A phenylalanine on one of the target's strands sits at the heart of this site, touched by two loops of a nanobody. The target is a DUF1971 domain-containing protein from uncultured Tateyamaria sp., and the binder is a 114-residue VHH. Every structure and change in binding here is computed, not measured.

Target: MPATRSLPNGVEKYAESPLFAAGKVPESLQKSHSTKSGTYARLVVTAGQVQYFLVGESTRVATINVGDTFVILPMEKHFVQVTDDAEFYLEFCR

Starting nanobody: QVQLVETGGGLVQPGGSLRLSCTASGFTDDPALMTWYRQAPGKQRELVAVIITVFDATNYTDSVRGRFTISRDNTKNMVYLQMNSLKPEDTAVYYCNVNNTDSWGQGTQVTVSS

Predicted structure:
């Protein structure tokens, strides 16, 4: 888990997604993609586990459990995979 | 102040189609996501469709997948819901939302009846 991933001072939630359950996660989130410039996201797991795959020179993996706070940085190329019992939502921040 | 106006509802026979529109105003920046919800009498409001603009992703509740399509205008002020193959269980007041906030419009009534 990238432990240095925190929101900058003054960056606050301005939107949140609906809850996504396993089998109902948008397919595009499960393929390599990135956020727009200037937008942070927080991945919030409410059941099961979500794996966050950071795409770069090598692919790094973070496992996000219930109760974890995970920050997705702007323009970061990534995708997610989830366990069969996973539920999560996204908080968008700027 | 965010304002949401839903239009395009009406009475239609089963198997018919409707296109709902939502005008969102009062935003200063591009939205992170846009949603459609619906509420039938005596039931809780339920998610129908979502566009997550920051990921260019869409999703649908199972009961409408393959029949409904959410889309947006490139100007970012409009969101649409194309509803095909309508069924009586789709009868509800439909609401849009931007950024999933507590701000709601009056909604637009969709009634599917023979």
């Amino acid at each position: 888990m990238p432990a240095t991933r925190s929101l900058p001072n003054g960056v606050e939630k301005y939107a949140e997604s609906p809850l996504f359950a396993a089998g109902k996660v948008p397919e595009s989130l499960q393929k390599s993609h990135s956020t727009k410039s200037g937008t942070y996201a927080r991945l919030v797991v409410t059941a099961g586990q979500v794996q966050y795959f950071l795409v770069g020179e090598s692919t790094r993996v973070a496992t996000i459990n219930v109760g974890d706070t995970f920050v997705i940085l702007p323009m970061e190329k990534h995708f997610v995979q989830v366990t069969d019992d996973a539920e999560f939502y996204l908080e968008f921040c700027r | 102040q965010v304002q949401l106006v839903e239009t395009g509802g009406g009475l239609v026979q089963p198997g018919g189609s409707l296109r709902l529109s939502c005008t969102a105003s009062g935003f200063t920046d591009d939205p992170a996501l846009m949603t459609w919800y619906r509420q039938a009498p005596g039931k809780q409001r339920e998610l129908v469709a979502v566009i997550i603009t920051v990921f260019d992703a869409t999703n649908y509740t199972d009961s409408v997948r393959g029949r409904f399509t959410i889309s947006r205008d490139n100007t970012k002020n409009m969101v649409y819901l194309q509803m095909n193959s309508l069924k009586p269980e789709d009868t509800a007041v439909y609401y849009c939302n931007v950024n999933n906030t507590d701000s709601w419009g009056q909604g637009t009534q969709v009634t599917v009846s023979s």

Numbering runs sequentially along each chain, not by an antibody scheme. Each trial swaps nanobody residues in the reference, the best design so far.

## Trial 1: Positions 33, 54 and 56

Leu33 in CDR1 rests on target Glu16, Ser17 and Phe92, that central phenylalanine. In CDR2, Val54 meets target Thr39 and Phe92, while Asp56 grazes Ser28. Would p.Leu33Asp + p.Val54Ile + p.Asp56Asn bind better or worse?

Prediction: Far worse than the reference. No reliable pose emerges, though placing a carboxylate beside target Glu16 may be costly.

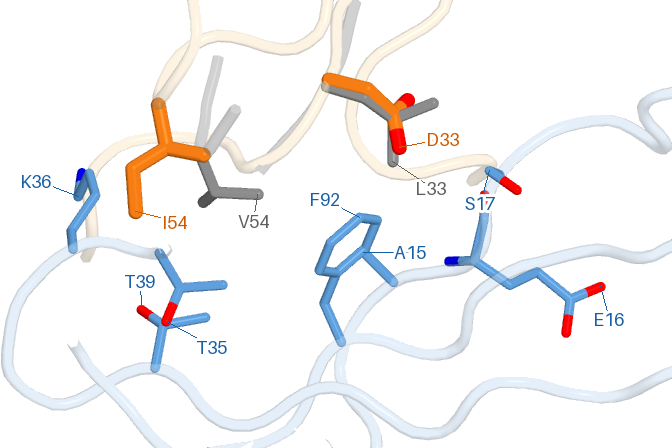
Swaps p.Leu33Asp + p.Val54Ile are laid onto the reference pose, with old side chains gray, new ones orange and target residues, including Glu16 and Phe92, blue. Only one of the repeated predictions is pictured each time, with dashes for its possible hydrogen bonds; some don't hold up in repeat predictions, and the text doesn't count them.

## Trial 2: Positions 33 and 54

The binder's Leu33 and Val54 share target Phe92. How does p.Leu33Thr + p.Val54Tyr compare in affinity?

Prediction: It closely matches the reference, which stays. Thr33 hydrogen-bonds to the target's Glu16 backbone and Tyr54 to its Thr39 backbone. Binder Phe55 loses target Phe92, perhaps offsetting those gains.

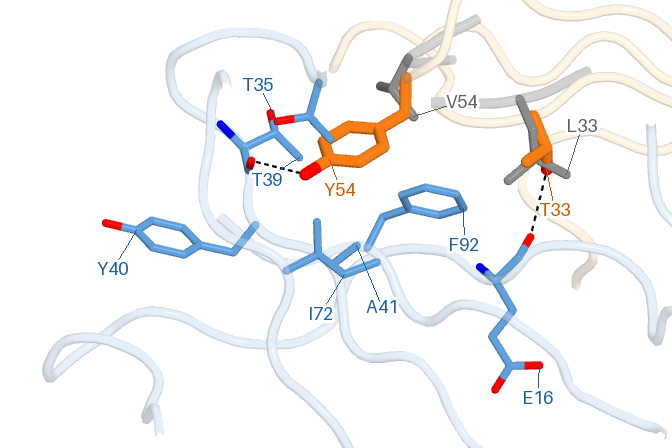
Swaps p.Leu33Thr + p.Val54Tyr with target Glu16, Thr39 and Phe92.

## Trial 3: Positions 58 and 100

Thr58 in CDR2 brushes target Pro26, and Asn100 in CDR3 skims target Glu16, Ser17 and Pro18. Does p.Thr58Ile + p.Asn100Gly strengthen binding?

Prediction: Yes, and both swaps carry forward. Neither new residue touches much, but binder Asn99 gains a backbone hydrogen bond with target Glu16, and binder Thr35 meets target Pro18. Glycine may let CDR3 settle closer, although its effect is not isolated.

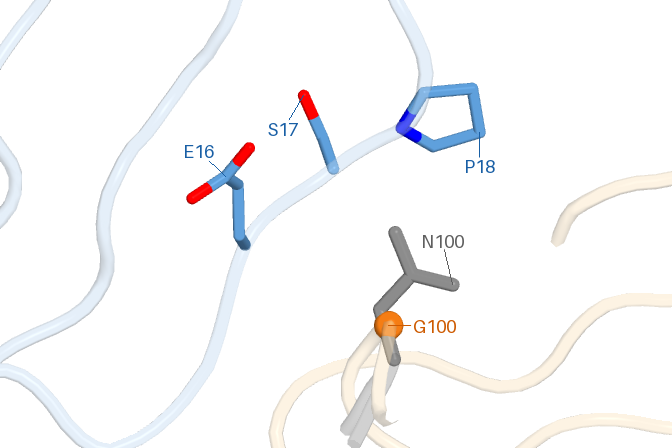
Swap p.Asn100Gly with target Glu16, Ser17 and Pro18.

## Trial 4: Two tyrosines

Binder Leu33 lies against target Glu16, Ser17 and Phe92, and Asn99 against target Ala15 and Glu16. What's the verdict on p.Leu33Tyr + p.Asn99Tyr?

Prediction: Unfavourable, with much weaker binding. The variant cannot be placed with confidence; two large rings may crowd the target strand.

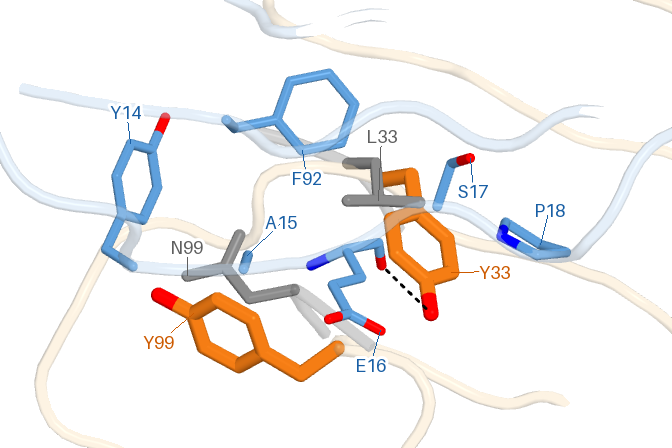
Swaps p.Leu33Tyr + p.Asn99Tyr with target Ala15, Glu16 and Phe92.

## Trial 5: Positions 35, 55 and 100

Thr35 in CDR1 touches target Pro18, and Gly100 grazes Glu16. Phe55 in CDR2 nestles among target Leu29, His33, Thr35, His78, Leu90 and Phe92. Is p.Thr35Glu + p.Phe55His + p.Gly100Tyr worth pursuing?

Prediction: No, it binds far worse. Without a dependable pose the cause is uncertain, but added polarity probably suits these largely nonpolar contacts poorly.

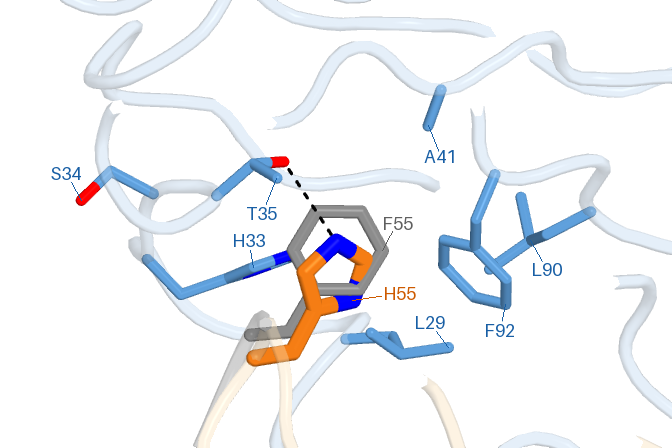
Swap p.Phe55His with target Leu29, Leu90 and Phe92.

## Trial 6: Position 55

Binder Phe55 holds a rigid ring against the target patch around Leu29, Leu90 and Phe92. What affinity change is expected from p.Phe55Met?

Prediction: An increase, and Met55 joins the reference. It touches less, keeping target Thr35, Leu90 and Phe92. A flexible hydrophobic chain may fit with less strain.

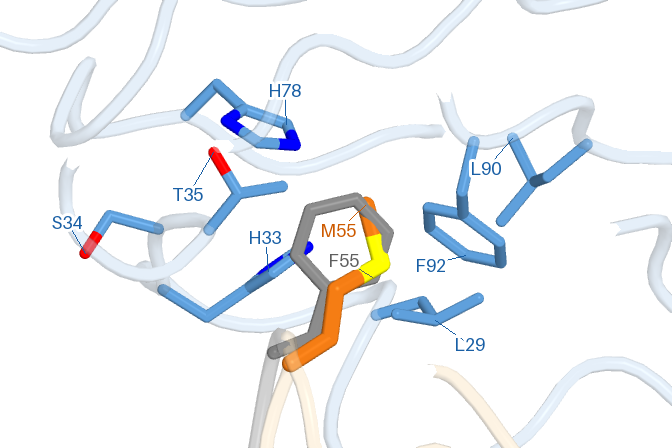
Swap p.Phe55Met with target Thr35, Leu90 and Phe92.

## Trial 7: Positions 33 and 58

Binder Leu33 still spans target Glu16, Ser17 and Phe92, while Ile58 hardly reaches Pro26. Would p.Leu33Trp + p.Ile58Thr bind better or worse?

Prediction: Much worse than the reference. No convincing pose appears. Since the starting design docks with Thr58, tryptophan's bulk is the likelier problem.

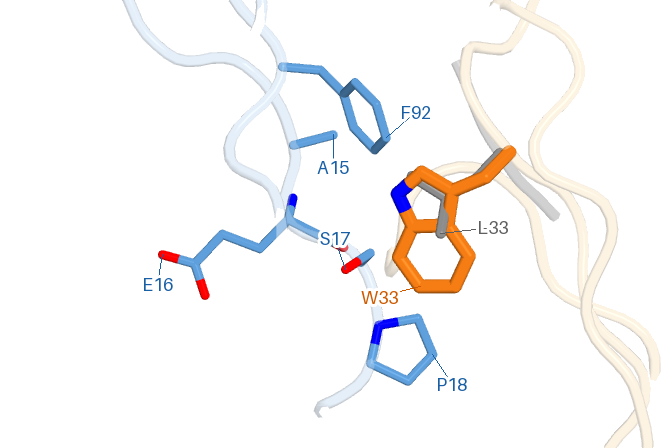
Swap p.Leu33Trp with target Glu16, Ser17 and Phe92.

## Trial 8: Positions 54 and 100

Binder Val54 contacts target Thr39 and Phe92 and pairs backbones with Lys36; Gly100 brushes target Glu16. How does p.Val54Thr + p.Gly100Glu compare in affinity?

Prediction: It falls far short of the reference. Thr54 keeps valine's contacts and Glu100 reaches target Pro18, but binder Asn99 loses its bond to target Glu16. A displaced CDR3 and a hydroxyl in a nonpolar spot could both contribute.

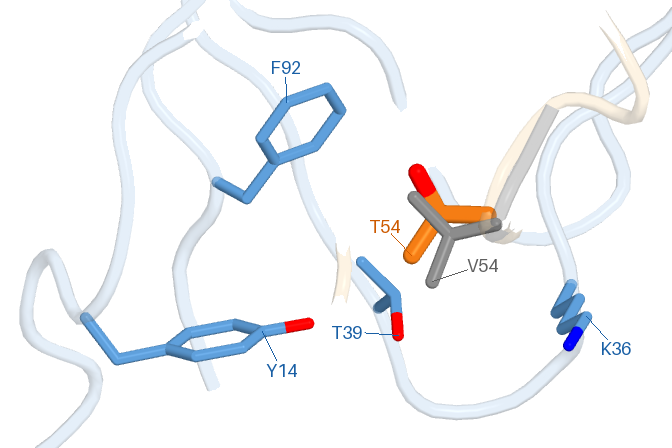
Swap p.Val54Thr with target Lys36, Thr39 and Phe92.

## Trial 9: Two isoleucines

In CDR2, Thr53's backbone hydrogen-bonds to target Lys36, and Ala57 just reaches target Pro26, Ser28 and Leu29. Does p.Thr53Ile + p.Ala57Ile strengthen binding?

Prediction: Yes, and this becomes the reference. Ile53 keeps the backbone bond, while Ile57 settles against target Ser28, Leu29 and His33. Filling that space plausibly outweighs contacts lost elsewhere.

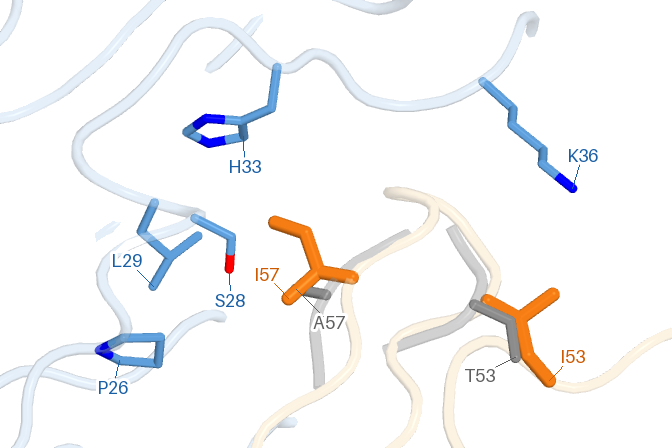
Swaps p.Thr53Ile + p.Ala57Ile with target Ser28, Leu29, His33 and Lys36.

## Trial 10: Positions 50, 52 and 59

CDR2's Val50, Ile52 and Asn59 touch target Pro18, Phe92 and Pro26, respectively. What's the verdict on p.Val50Leu + p.Ile52Trp + p.Asn59Asp?

Prediction: Favourable. Binding improves, and all three are kept. Leu50 stays on target Pro18, and Trp52 spreads across target Ser17, Phe20, Leu29, Leu90 and Phe92, as binder Met55 gives up the last two. Asp59 hydrogen-bonds to target Ser28's side chain and backbone. Broader hydrophobic cover and polar anchoring may both help.

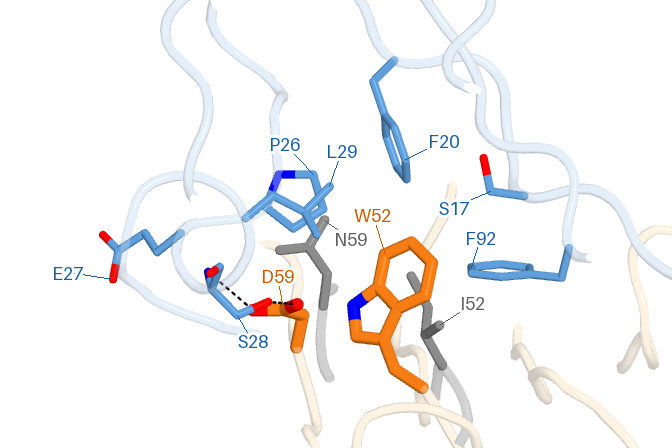
Swaps p.Ile52Trp + p.Asn59Asp with target Phe20, Ser28, Leu29 and Phe92.

## Trial 11: Position 29

Asp29 in CDR1 forms a salt bridge with target Arg94. Is p.Asp29Gln worth pursuing?

Prediction: Not for binding, which is about unchanged, so Asp29 stays. Gln29 lies against the same arginine and hydrogen-bonds to it, suggesting the charge is dispensable.

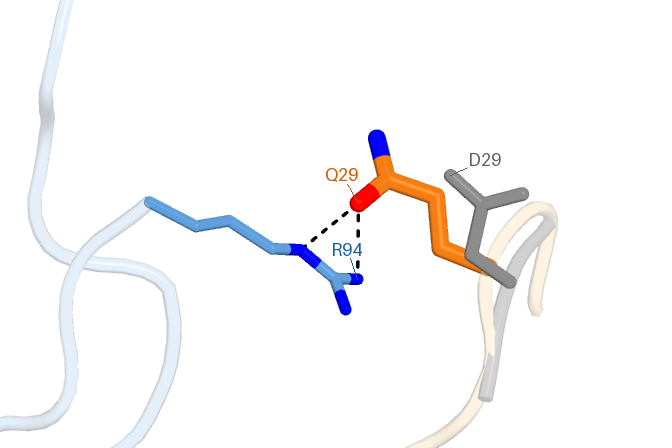
Swap p.Asp29Gln with target Arg94.

## Trial 12: Positions 30 and 54

Asp30 in CDR1 bonds through its backbone to target Arg94, and Val54 leans on target Thr39 and Phe92. What affinity change is expected from p.Asp30Trp + p.Val54Ser?

Prediction: A large decrease. Trp30 loses the bond and only skims target Tyr14 and Arg94, while Ser54 loses target Thr39. Either loss could matter.

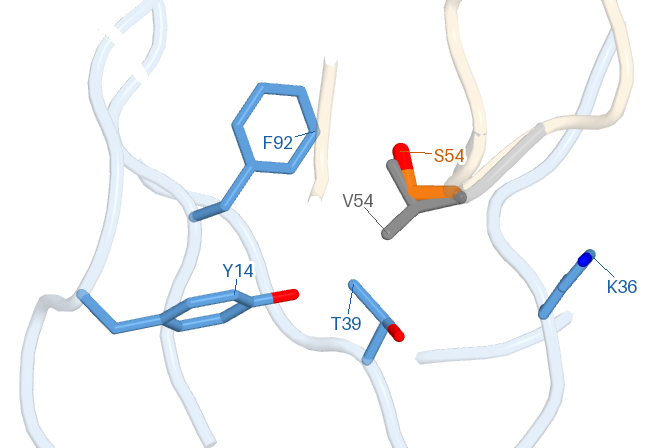
Swap p.Val54Ser with target Thr39 and Phe92.

## Trial 13: Position 54

Binder Val54 sits against target Thr39 and Phe92, its backbone tied to Lys36. Would p.Val54Ile bind better or worse?

Prediction: Worse than the reference. Isoleucine keeps the same partners, so contacts don't explain the drop. Shape may matter more than size, given the tolerated tyrosine in trial 2.

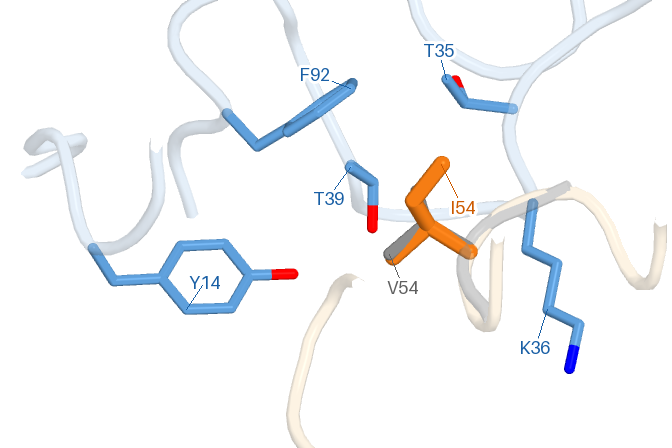
Swap p.Val54Ile with target Lys36, Thr39 and Phe92.

## Trial 14: Positions 30, 50 and 59

Binder Asp30 bonds to target Arg94, Leu50 covers Pro18, and Asp59 holds Ser28. How does p.Asp30Leu + p.Leu50Pro + p.Asp59Ala compare in affinity?

Prediction: It falls far below the reference. Leu30 retains the backbone bond, but Pro50 makes no lasting contact and Ala59 loses the bonds to target Ser28. Those losses probably contribute.

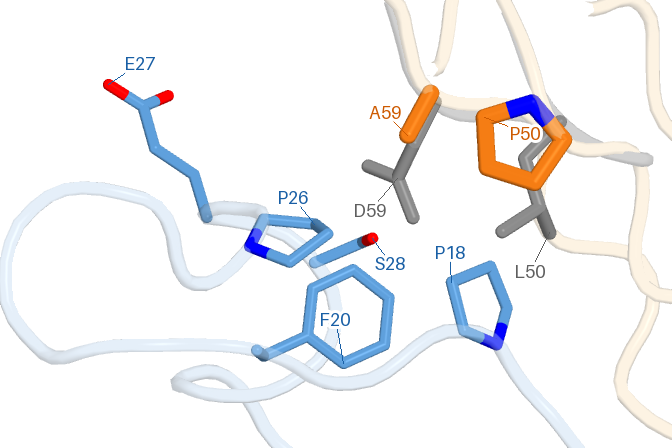
Swaps p.Leu50Pro + p.Asp59Ala with target Pro18, Pro26 and Ser28.

## Trial 15: Positions 32 and 100

Ala32 in CDR1 tucks against target Tyr14 and Phe92, and Gly100 now pairs backbones with target Glu16. Does p.Ala32Gly + p.Gly100Leu strengthen binding?

Prediction: No, binding gets much weaker. There is no trustworthy pose to inspect. Removing alanine's methyl may leave a gap, and leucine may disturb CDR3.

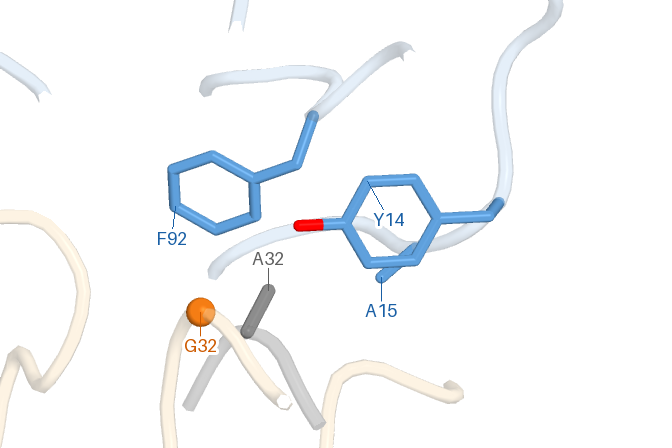
Swap p.Ala32Gly with target Tyr14 and Phe92.

## Trial 16: Positions 56, 57 and 100

Binder Asp56 forms a salt bridge with target Lys36, Ile57 touches Ser28, and Gly100 bonds to Glu16. What's the verdict on p.Asp56Leu + p.Ile57Ala + p.Gly100Glu?

Prediction: Unfavourable, with weaker binding. Leu56 loses the bridge, Ala57 scarcely reaches the target, and Glu100 trades the backbone bond for contact with target Glu16, Ser17 and Pro18. The cost may be shared.

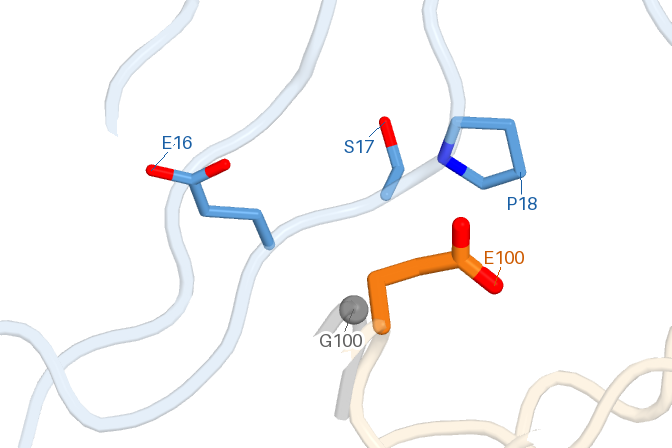
Swap p.Gly100Glu with target Glu16, Ser17 and Pro18.

## Trial 17: Three CDR2 neighbours

Binder Ile53 and Val54 hold target Lys36 through their backbones, while Met55 lines target His33, Ser34 and Thr35. Is p.Ile53Ser + p.Val54Tyr + p.Met55Leu worth pursuing?

Prediction: No, it binds much worse. Its pose is unresolved; changing three consecutive residues may reshape the loop.

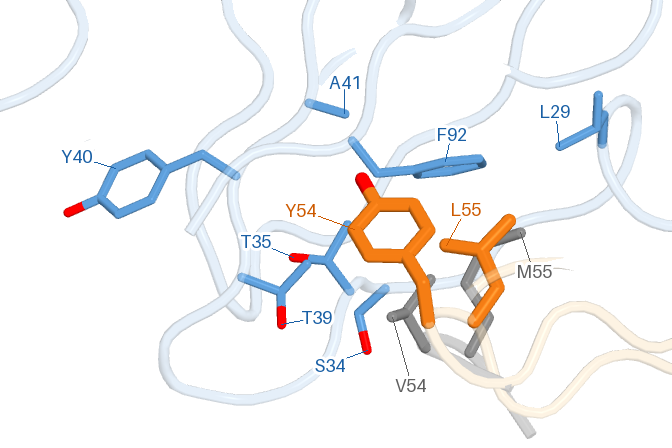
Swaps p.Val54Tyr + p.Met55Leu with target Ser34, Thr35, Thr39 and Phe92.

## Trial 18: Two longer side chains

Binder Asp30 contacts target Arg94, and Val54 meets target Lys36, Thr39 and Phe92. What affinity change is expected from p.Asp30Glu + p.Val54Leu?

Prediction: A large decrease. Both new residues keep these contacts, which leaves the result unexplained.

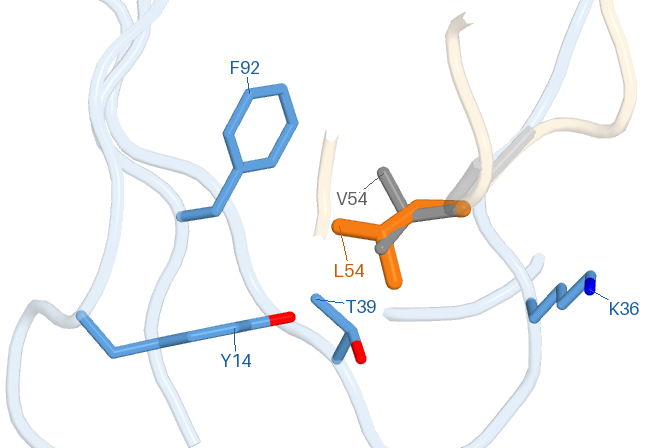
Swap p.Val54Leu with target Lys36, Thr39 and Phe92.

## What the target wants

The best design comes from trial 10 and is predicted to bind far better than the start, with a confidently modelled interface. It carries p.Val50Leu + p.Ile52Trp + p.Thr53Ile + p.Phe55Met + p.Ala57Ile + p.Thr58Ile + p.Asn59Asp + p.Asn100Gly.

Final nanobody: QVQLVETGGGLVQPGGSLRLSCTASGFTDDPALMTWYRQAPGKQRELVALIWIVMDIIDYTDSVRGRFTISRDNTKNMVYLQMNSLKPEDTAVYYCNVNGTDSWGQGTQVTVSS

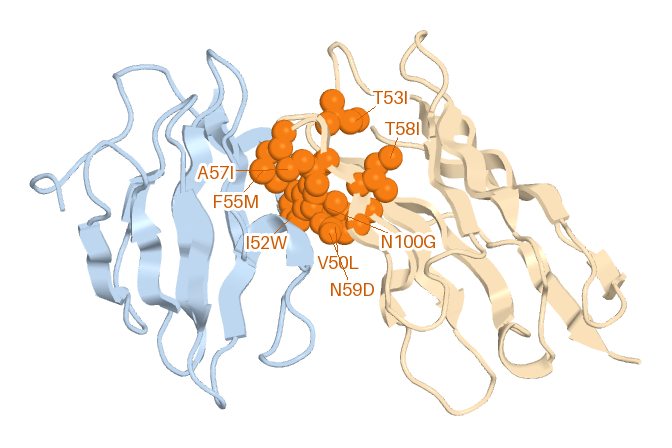
The final complex, with the target pale blue, the binder pale orange and side chains that differ from the start as orange spheres.

The predictions favour hydrophobic cover around target Phe92: small Ala32, medium Leu33, broad Trp52 and compact Val54. Nearby, they favour flexible Met55, the only gain isolated to one swap, and aliphatic chains at binder positions 50 and 57.

Around that core, they favour polar anchors: Asp59 on target Ser28, Asp56 on target Lys36, and the backbones of Asn99 and Gly100 on target Glu16. Binder position 29 can meet target Arg94 with either aspartate or glutamine.

They argue against isoleucine at binder position 54. Less certainly, because the swaps come in combinations, they discourage leucine or small polar residues there, acidic or aromatic residues at 33, replacing Asp30 or Gly100, and stripping the contacts of Ala32, Leu50 or Asp59.